A nanobody against a bacterial TaqI-like C-terminal specificity domain

The starting design was a 115-residue nanobody for which modelling found no dependable placement on its target, a bacterial TaqI-like C-terminal specificity domain-containing protein. Structures and binding outcomes alike were computed, not measured. Residues are numbered sequentially along each chain rather than by an antibody scheme.

Target sequence: MIRRRGIRVQYICGLLNSKLLDFYFKIVTTTFNSGYFAANKQYVEKLPIRTINFSDPADVARHDRMVALVQSMLTLHKQSAAARLPDEKERITRQIQTTDRQIDKLVYQLYNLTPAEIAIVEGSS

Starting nanobody: QVQLVESGGALVQPGGSLRLSCAASGFTSIPIPMRWYRQAPGKEREWVAGMLTPFGLISYEDSVKGRFTISRDDARNTVYLQMNSLKPEDTAVYYCNVYDGTNYWGQGTQVTVSS

In silico complex, binder last:
Amino acid sequence: MIRRRGIRVQYICGLLNSKLLDFYFKIVTTTFNSGYFAANKQYVEKLPIRTINFSDPADVARHDRMVALVQSMLTLHKQSAAARLPDEKERITRQIQTTDRQIDKLVYQLYNLTPAEIAIVEGSS
Amino acid sequence: QVQLVESGGALVQPGGSLRLSCAASGFTSIPIPMRWYRQAPGKEREWVAGMLTPFGLISYEDSVKGRFTISRDDARNTVYLQMNSLKPEDTAVYYCNVYDGTNYWGQGTQVTVSS
Repeated sequence: MIRRRGIRVQYICGLLNSKLLDFYFKIVTTTFNSGYFAANKQYVEKLPIRTINFSDPADVARHDRMVALVQSMLTLHKQSAAARLPDEKERITRQIQTTDRQIDKLVYQLYNLTPAEIAIVEGSS
Repeated sequence: QVQLVESGGALVQPGGSLRLSCAASGFTSIPIPMRWYRQAPGKEREWVAGMLTPFGLISYEDSVKGRFTISRDDARNTVYLQMNSLKPEDTAVYYCNVYDGTNYWGQGTQVTVSS
């Protein structure tokens, strides 16, 4: 089996759905005021995507953790859409929120943000 | 690999100004967080200012806000720290910091503000 040596699409998706990248998009598009970001190759290539050193096992572990979190998020959204009971839907919503915070925390670690920088991104200083 | 060359440290009188420079090269990761730290005698190294250039994130430690300004010259891969209204408490060795999979530090440049 040939081992994959590239960044997974789920890793990029995790970054794009983070508060940090959302903050960046708001800065870049402040005069446009769009709630939608086109996910085409042109915009992805211009984004400040944190690269992964695949020769460093710790860095690979950070990549793989993001992939796993994004896969969990996709599963949770499918479960939320299928949920019929209010209590079940609320439980899944809390799991989505927790997973979202874990993605953001990992993104802050990936970009080595200080507490002051995190406060700016999250809107409290 | 990553190389950092700091310059601009000097002896100045209180109220004076200095501009520190940090030329950085050898990056493998983007974006490159760039920060200034300082270490006074007998104290731990402390964060002063930071810039995560592609995100427009600029932040300062409370005691230097309004006096220090971090900036970047993308053409030269150089980060600056403009220090105005210097106080004796600003006396320290100033270090440039770059993150590229791990933290890299420059050699430091001495800033001395005479009383």

Each round made replacements in the best binder so far, the template, and was judged against it.

The first round combined p.Arg35Lys in CDR1, p.Phe55Trp in CDR2 and p.Gly101Ile in CDR3. Without a settled pose, the original residues had no assignable partners. Adding these replacements was predicted to make binding weaker. The variant also lacked a reliable placement, so contacts could not explain the result.

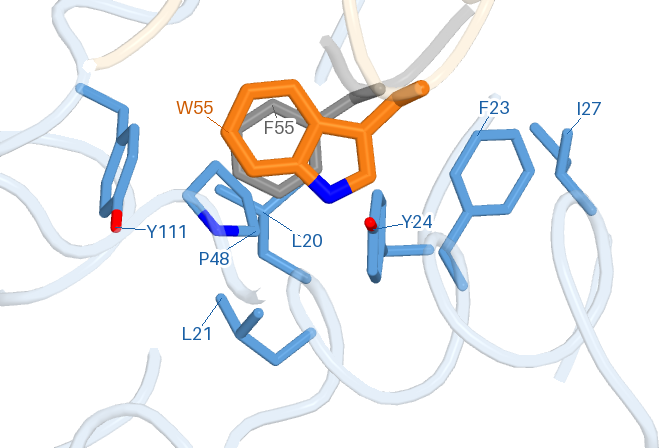
The replacement p.Phe55Trp, with the old side chain in gray, the new one in orange, and target residues including Leu20, Tyr24 and Tyr111 in blue. Here and below, any dashes link polar atoms that lie close in one sampled model; the discussion ignores those that don't recur across predictions.

The second round tried p.Phe55Ser alone, exchanging a CDR2 aromatic ring for a small polar group. This was expected to weaken the complex. The pose stayed uncertain, leaving the loss of hydrophobic surface only a possible cause.

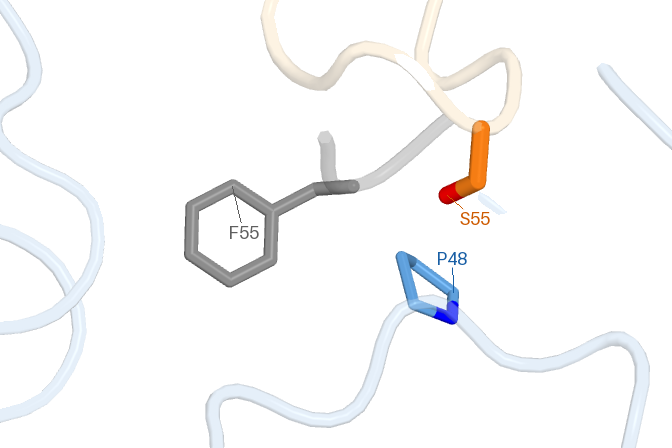
The replacement p.Phe55Ser and target Pro48, with the old binder laid onto the new pose.

The third round joined p.Ile30Leu in CDR1 to p.Leu52Thr and p.Pro54Ser, which made CDR2 more polar. With these in place, predicted binding fell. Again there was no trustworthy interface to interpret, and the starting design remained the template.

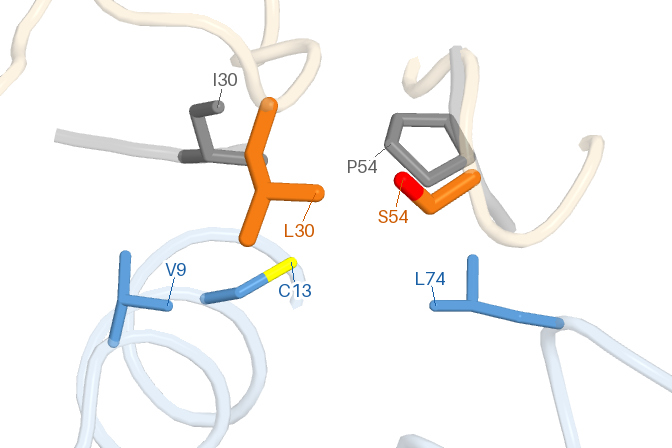
The replacements p.Ile30Leu and p.Pro54Ser with target Val9, Cys13 and Leu74, the old binder superimposed on the new pose.

The fourth round made p.Pro33Gly, exchanging a rigid CDR1 residue, its partners unknown, for the most flexible one. The computed verdict was improved binding, and the variant became the template. The nanobody now took a defined pose, although Gly33 made no lasting contact with the target. The benefit was probably indirect: removing proline's backbone constraint may have let the surrounding loops settle against the surface.

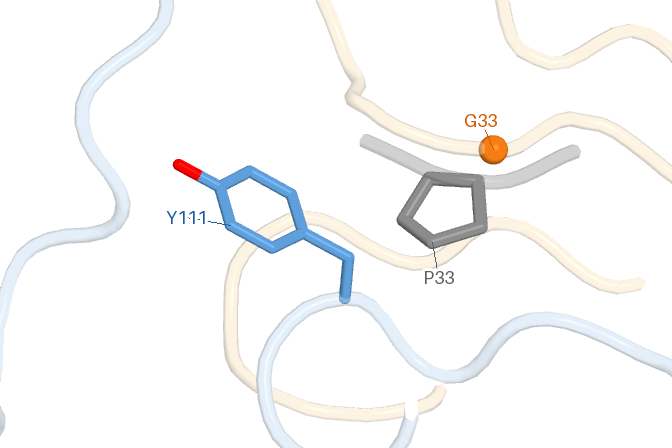
The replacement p.Pro33Gly, shown with target Tyr111.

The fifth round paired p.Leu57Phe with p.Gly101Arg. In CDR2, Leu57 had rested against target Phe23, Glu117 and Ile120, while the backbone of Gly101 had hydrogen-bonded to target Arg50. Adding the pair was predicted to make binding far weaker. The defined pose was lost. A ring may have crowded position 57, or the new arginine may have been repelled by target Arg50, but the effects could not be separated.

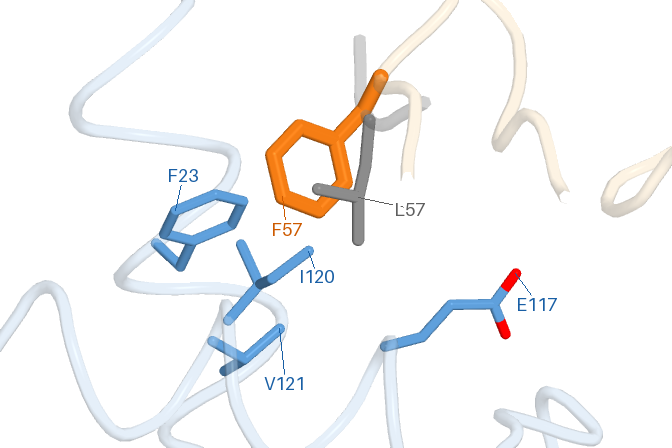
The replacement p.Leu57Phe among target Phe23, Glu117, Ile120 and Val121.

The sixth round introduced p.Phe55Tyr. The phenylalanine had occupied a largely hydrophobic pocket formed by the target's helical Leu20, Tyr24 and Tyr111 and loop residue Pro48. The change was expected to weaken the complex greatly, and no reliable pose remained. Since only a hydroxyl had been added, the pocket plausibly lacked either room or a hydrogen-bonding partner at the ring's tip.

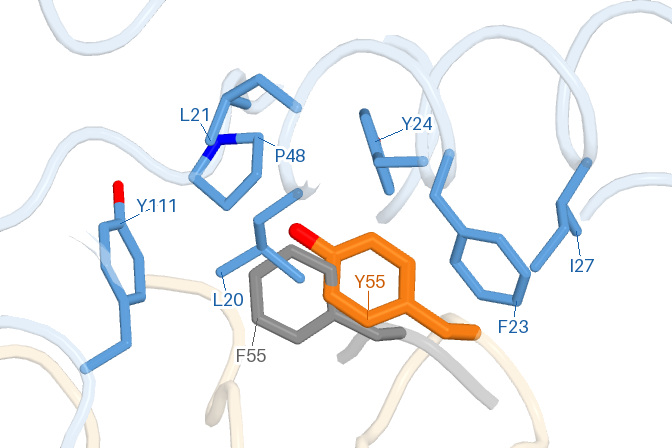
The replacement p.Phe55Tyr with target Leu20, Tyr24, Pro48 and Tyr111.

The seventh round combined p.Leu52Asn and p.Tyr99Met. Leu52 had lain against target Leu113. Tyr99, in CDR3, had hydrogen-bonded to target Arg50 and the backbone of Leu110 while touching Leu110, Tyr111 and Asn112. With both replacements in place, modelled binding fell and the placement became uncertain. Losing either the leucine's nonpolar contact or the tyrosine's hydrogen bonds could have been responsible.

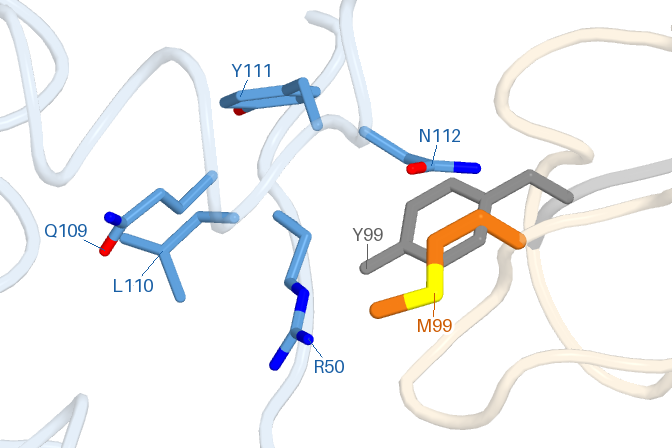
The replacement p.Tyr99Met beside target Arg50, Leu110, Tyr111 and Asn112.

The eighth round applied p.Phe55Leu to the pocket residue and p.Gly101Tyr to the backbone partner of target Arg50. The prediction was for weaker binding than the template's. No firm pose emerged. Leucine may have filled the pocket less well, though the added tyrosine could equally have interfered.

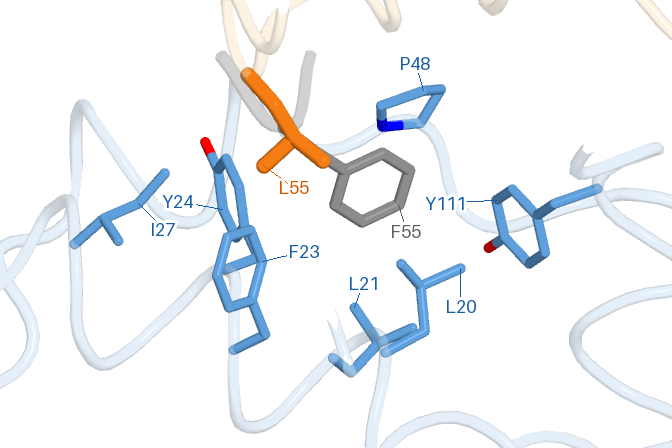
The replacement p.Phe55Leu with target Leu20, Tyr24, Pro48 and Tyr111.

The ninth round brought together p.Ser59Leu, p.Tyr99Ile and p.Gly101Trp. Ser59, in CDR2, had only grazed target Glu117 and Ile120, whereas Tyr99 and Gly101 had both hydrogen-bonded to target Arg50. Adding these hydrophobic residues was predicted to make binding much weaker. The binder could no longer be placed with confidence. Removal of Tyr99 was again a suspect, but was not isolated.

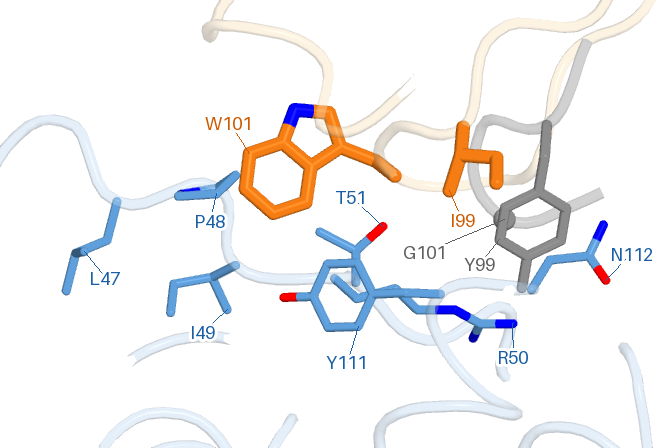
The replacements p.Tyr99Ile and p.Gly101Trp with target Arg50, Thr51, Tyr111 and Asn112.

The tenth round made p.Phe55Trp, at the ring held by target Leu20, Tyr24, Pro48 and Tyr111, and p.Gly101Ile, at the glycine bonded to target Arg50. The pair was expected to strengthen the complex greatly, and both entered the template. Trp55 kept those pocket contacts, reached target Phe23 and Ile27, and hydrogen-bonded to the backbone of Leu20. Ile101 lay against target Arg50 and Thr51, and binder Ile32 also gained contact with Arg50. The indole probably suited the pocket by offering both a broad face and a well-placed donor, although its share of the gain was unknown.

The same pair had fared poorly in the first round, alongside p.Arg35Lys and with Pro33 still present, so its value apparently depended on the rest of the binder.

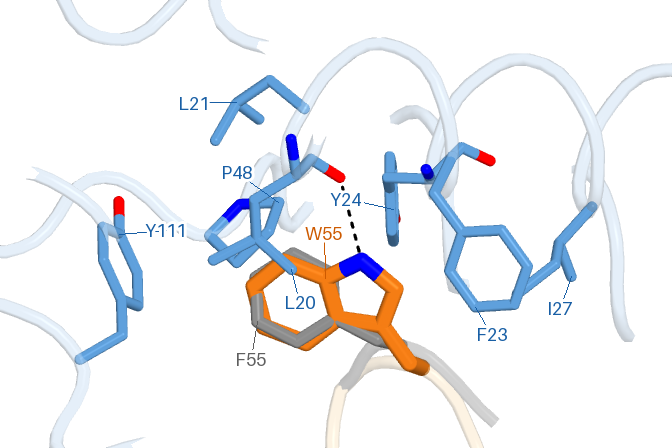
The replacement p.Phe55Trp among target Leu20, Phe23, Tyr24, Ile27, Pro48 and Tyr111.

The eleventh round coupled p.Ile32Val with p.Tyr99Trp. Ile32, in CDR1, had touched target Arg50 and Tyr111, and Tyr99 had retained its hydrogen bonds to target Arg50 and Leu110. With these replacements in place, predicted binding fell sharply. Val32 only brushed target Tyr111. Trp99 lay along target Leu110, Tyr111 and Asn112 but made neither hydrogen bond. Binder Ile101 also lost contact with target Thr51, and binder Asn103 lost its hydrogen bond to target Asn112. A larger ring seemingly could not make up for the missing polar bonds and the shorter side chain at 32.

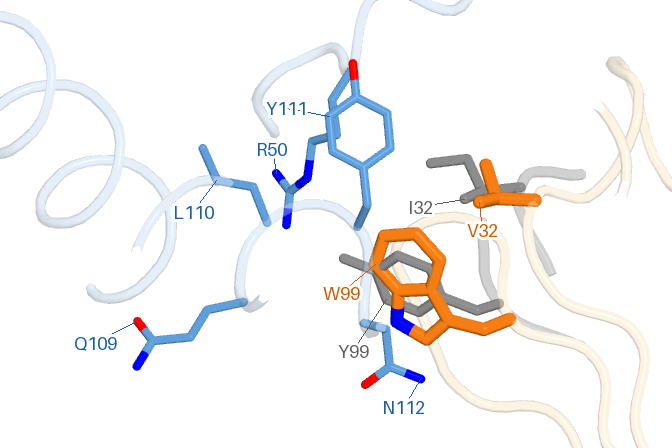
The replacements p.Tyr99Trp and p.Ile32Val with target Arg50, Leu110, Tyr111 and Asn112.

The twelfth round comprised p.Gly33Ser, p.Arg35Lys and, in CDR2, p.Thr53Ile. Of the old residues, only Arg35 had steadily engaged the target, hydrogen-bonding to the backbone of Asn112, touching Thr114 and forming a salt bridge with Glu117. Binding was computed to improve, and all three were carried forward. Lys35 kept the first two interactions without the salt bridge, while Ser33 and Ile53 made no persistent contact. The contacts did not explain the gain, but position 33 evidently did not require glycine.

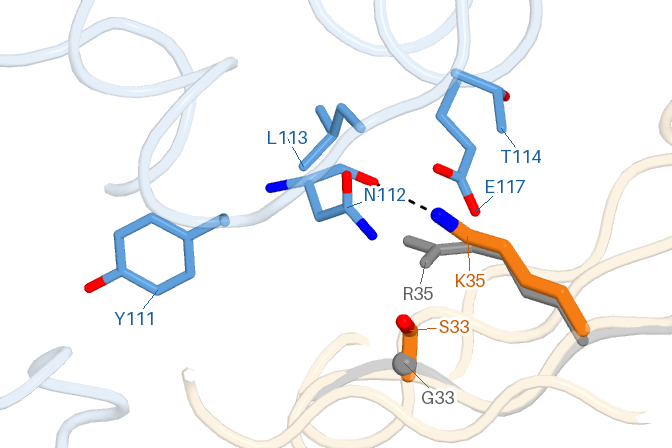
The replacements p.Arg35Lys and p.Gly33Ser with target Asn112, Thr114 and Glu117.

The thirteenth round tried p.Trp55Phe with p.Gly56Asn. Trp55 had filled the pocket and bonded to target Leu20, while Gly56 had no regular partner. Adding these replacements was predicted to make binding weaker. Phe55 stayed in the pocket and touched target Leu21, but lost Ile27 and the hydrogen bond. Asn56 found no steady partner, and binder Lys35 gained a salt bridge to target Glu117. The result was consistent with a preference for indole, though losing glycine's flexibility might also have mattered.

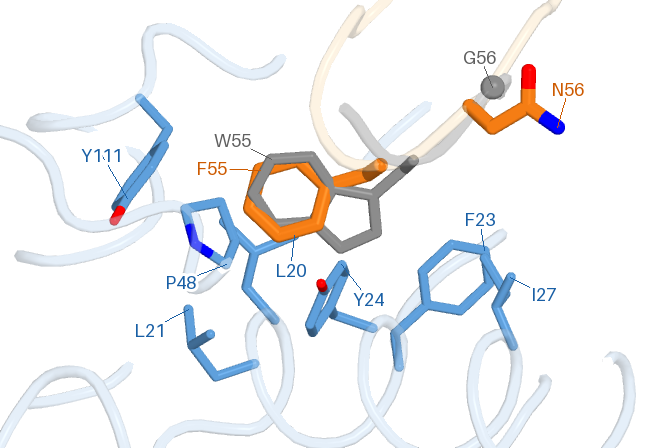
The replacements p.Trp55Phe and p.Gly56Asn with target Leu20, Leu21, Tyr24 and Ile27.

The fourteenth round made p.Leu57Gly alone, removing a side chain that had leaned on the target helix at Glu117 and Ile120. This was expected to weaken the complex severely. Gly57 scarcely reached Ile120, and the pose shifted. Binder Ile30 and Ile32 met target Tyr24, while binder Lys35, Trp47 and Leu52 parted from target Thr114, Ala116 and Leu113, respectively. Leu57 therefore appeared to brace that whole side of the interface.

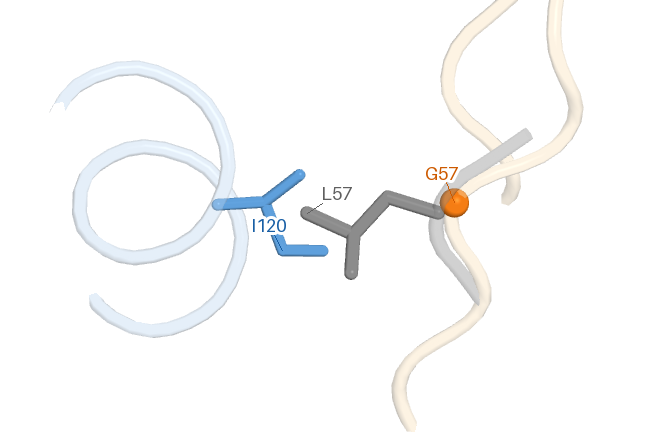
The replacement p.Leu57Gly and target Ile120, with the old binder laid onto the new pose.

The fifteenth round introduced charges through p.Trp55Glu, p.Leu57Lys and p.Ile101Asp. The old side chains had covered, in turn, the target's pocket, its Glu117 and Ile120, and its Arg50. With the charges in place, modelled binding fell steeply. Glu55 touched only target Ile27 and Lys57 only Ile120, while Asp101 lay against target Thr51 and bonded to it through its own backbone. The binder shifted, bringing its Ile30 onto target Tyr24 and Val28 and losing contact with Leu113, Thr114 and Ala116. None of the new charges formed a salt bridge, so little probably offset the lost hydrophobic burial.

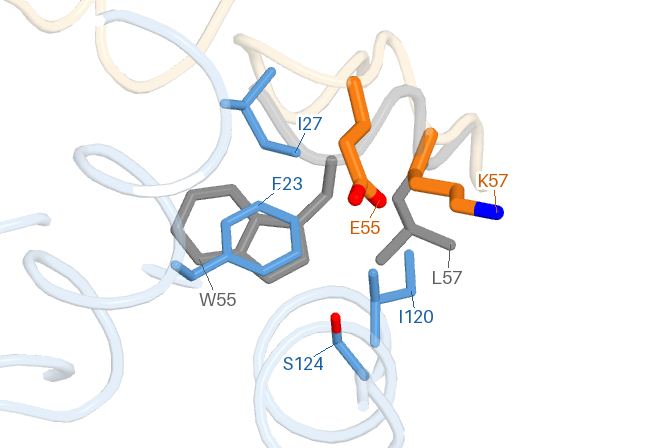
The replacements p.Trp55Glu and p.Leu57Lys with target Phe23, Ile27, Ile120 and Ser124, the old binder superimposed on the new pose.

The sixteenth round combined p.Pro54Asn, p.Tyr99His and p.Ile101Met. Pro54 had touched target Pro48, Tyr99 had bridged target Arg50 and Leu110, and Ile101 had rested on Arg50. The prediction was for far weaker binding than the template's. Asn54 still met Pro48, Met101 extended from Arg50 to target Ile52 and Asn53, and binder Lys35 paired with target Glu117. His99 kept the Leu110 hydrogen bond but lost the one to Arg50, along with packing against target Leu110 and Tyr111. Its shorter reach was a plausible cause, though not an isolated one.

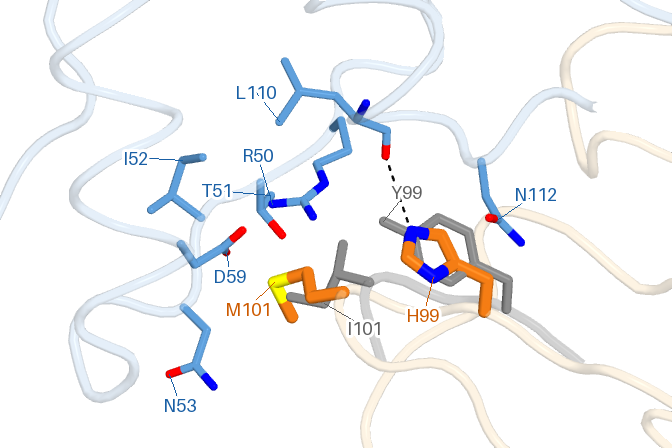
The replacements p.Tyr99His and p.Ile101Met with target Arg50, Ile52, Asn53, Leu110 and Asn112.

The seventeenth round made p.Leu52Phe, enlarging the residue that had rested on target Leu113. Adding this ring was predicted to make binding far weaker. Phe52 touched target Tyr111 as well as Leu113, and binder Lys35 and Trp47 gained contacts with target Glu117, including a salt bridge from the lysine. However, Lys35 left target Thr114, and Trp55 lost target Phe23 and its hydrogen bond to Leu20. The extra bulk probably disturbed the seating of the nearby tryptophan.

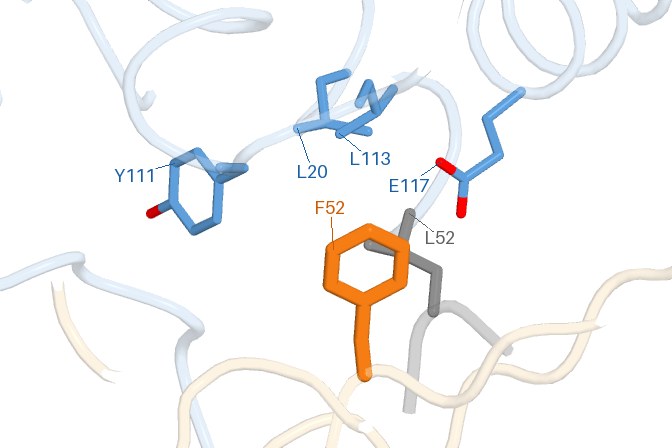
The replacement p.Leu52Phe with target Leu20, Tyr111, Leu113 and Glu117.

The best design was that of the twelfth round, which differed from the start by p.Pro33Ser, p.Arg35Lys, p.Thr53Ile, p.Phe55Trp and p.Gly101Ile. Its interface was confidently modelled, and its predicted binding was far better than the starting nanobody's.

Final nanobody: QVQLVESGGALVQPGGSLRLSCAASGFTSIPISMKWYRQAPGKEREWVAGMLIPWGLISYEDSVKGRFTISRDDARNTVYLQMNSLKPEDTAVYYCNVYDITNYWGQGTQVTVSS

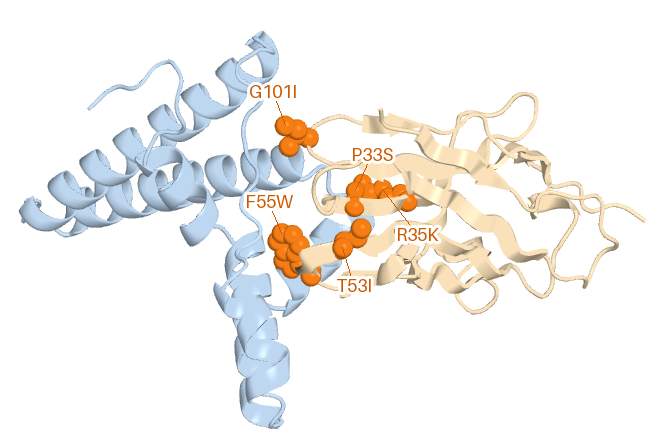
The whole final complex, with the target in pale blue, the binder in pale orange and side chains that differ from the start as orange spheres.

The predictions favored a binder built around two aromatic residues that also made hydrogen bonds. Tryptophan at 55 filled the target pocket of Leu20, Phe23, Tyr24, Ile27, Pro48 and Tyr111. Tyrosine at 99 linked target Arg50 to the Leu110 backbone, and every variant lacking it fared worse, although each carried other changes. Medium-sized aliphatic side chains were favored around these anchors: leucine at 52 against target Leu113, leucine at 57 against Glu117 and Ile120, and, on less direct evidence, isoleucines at 32 and 101 against Tyr111 and Arg50. Binder Lys35 and Asn103 added hydrogen bonds to target Asn112, while Pro54 covered target Pro48 and framework Trp47 covered target Thr114 and Ala116.

The predictions disfavored proline at binder position 33, tyrosine or serine at 55, phenylalanine at 52, glycine at 57, and charges placed together at 55, 57 and 101. A salt bridge to target Glu117 appeared dispensable, and new contacts elsewhere did not compensate in variants that disturbed the hydrogen bonds of Trp55 or Tyr99.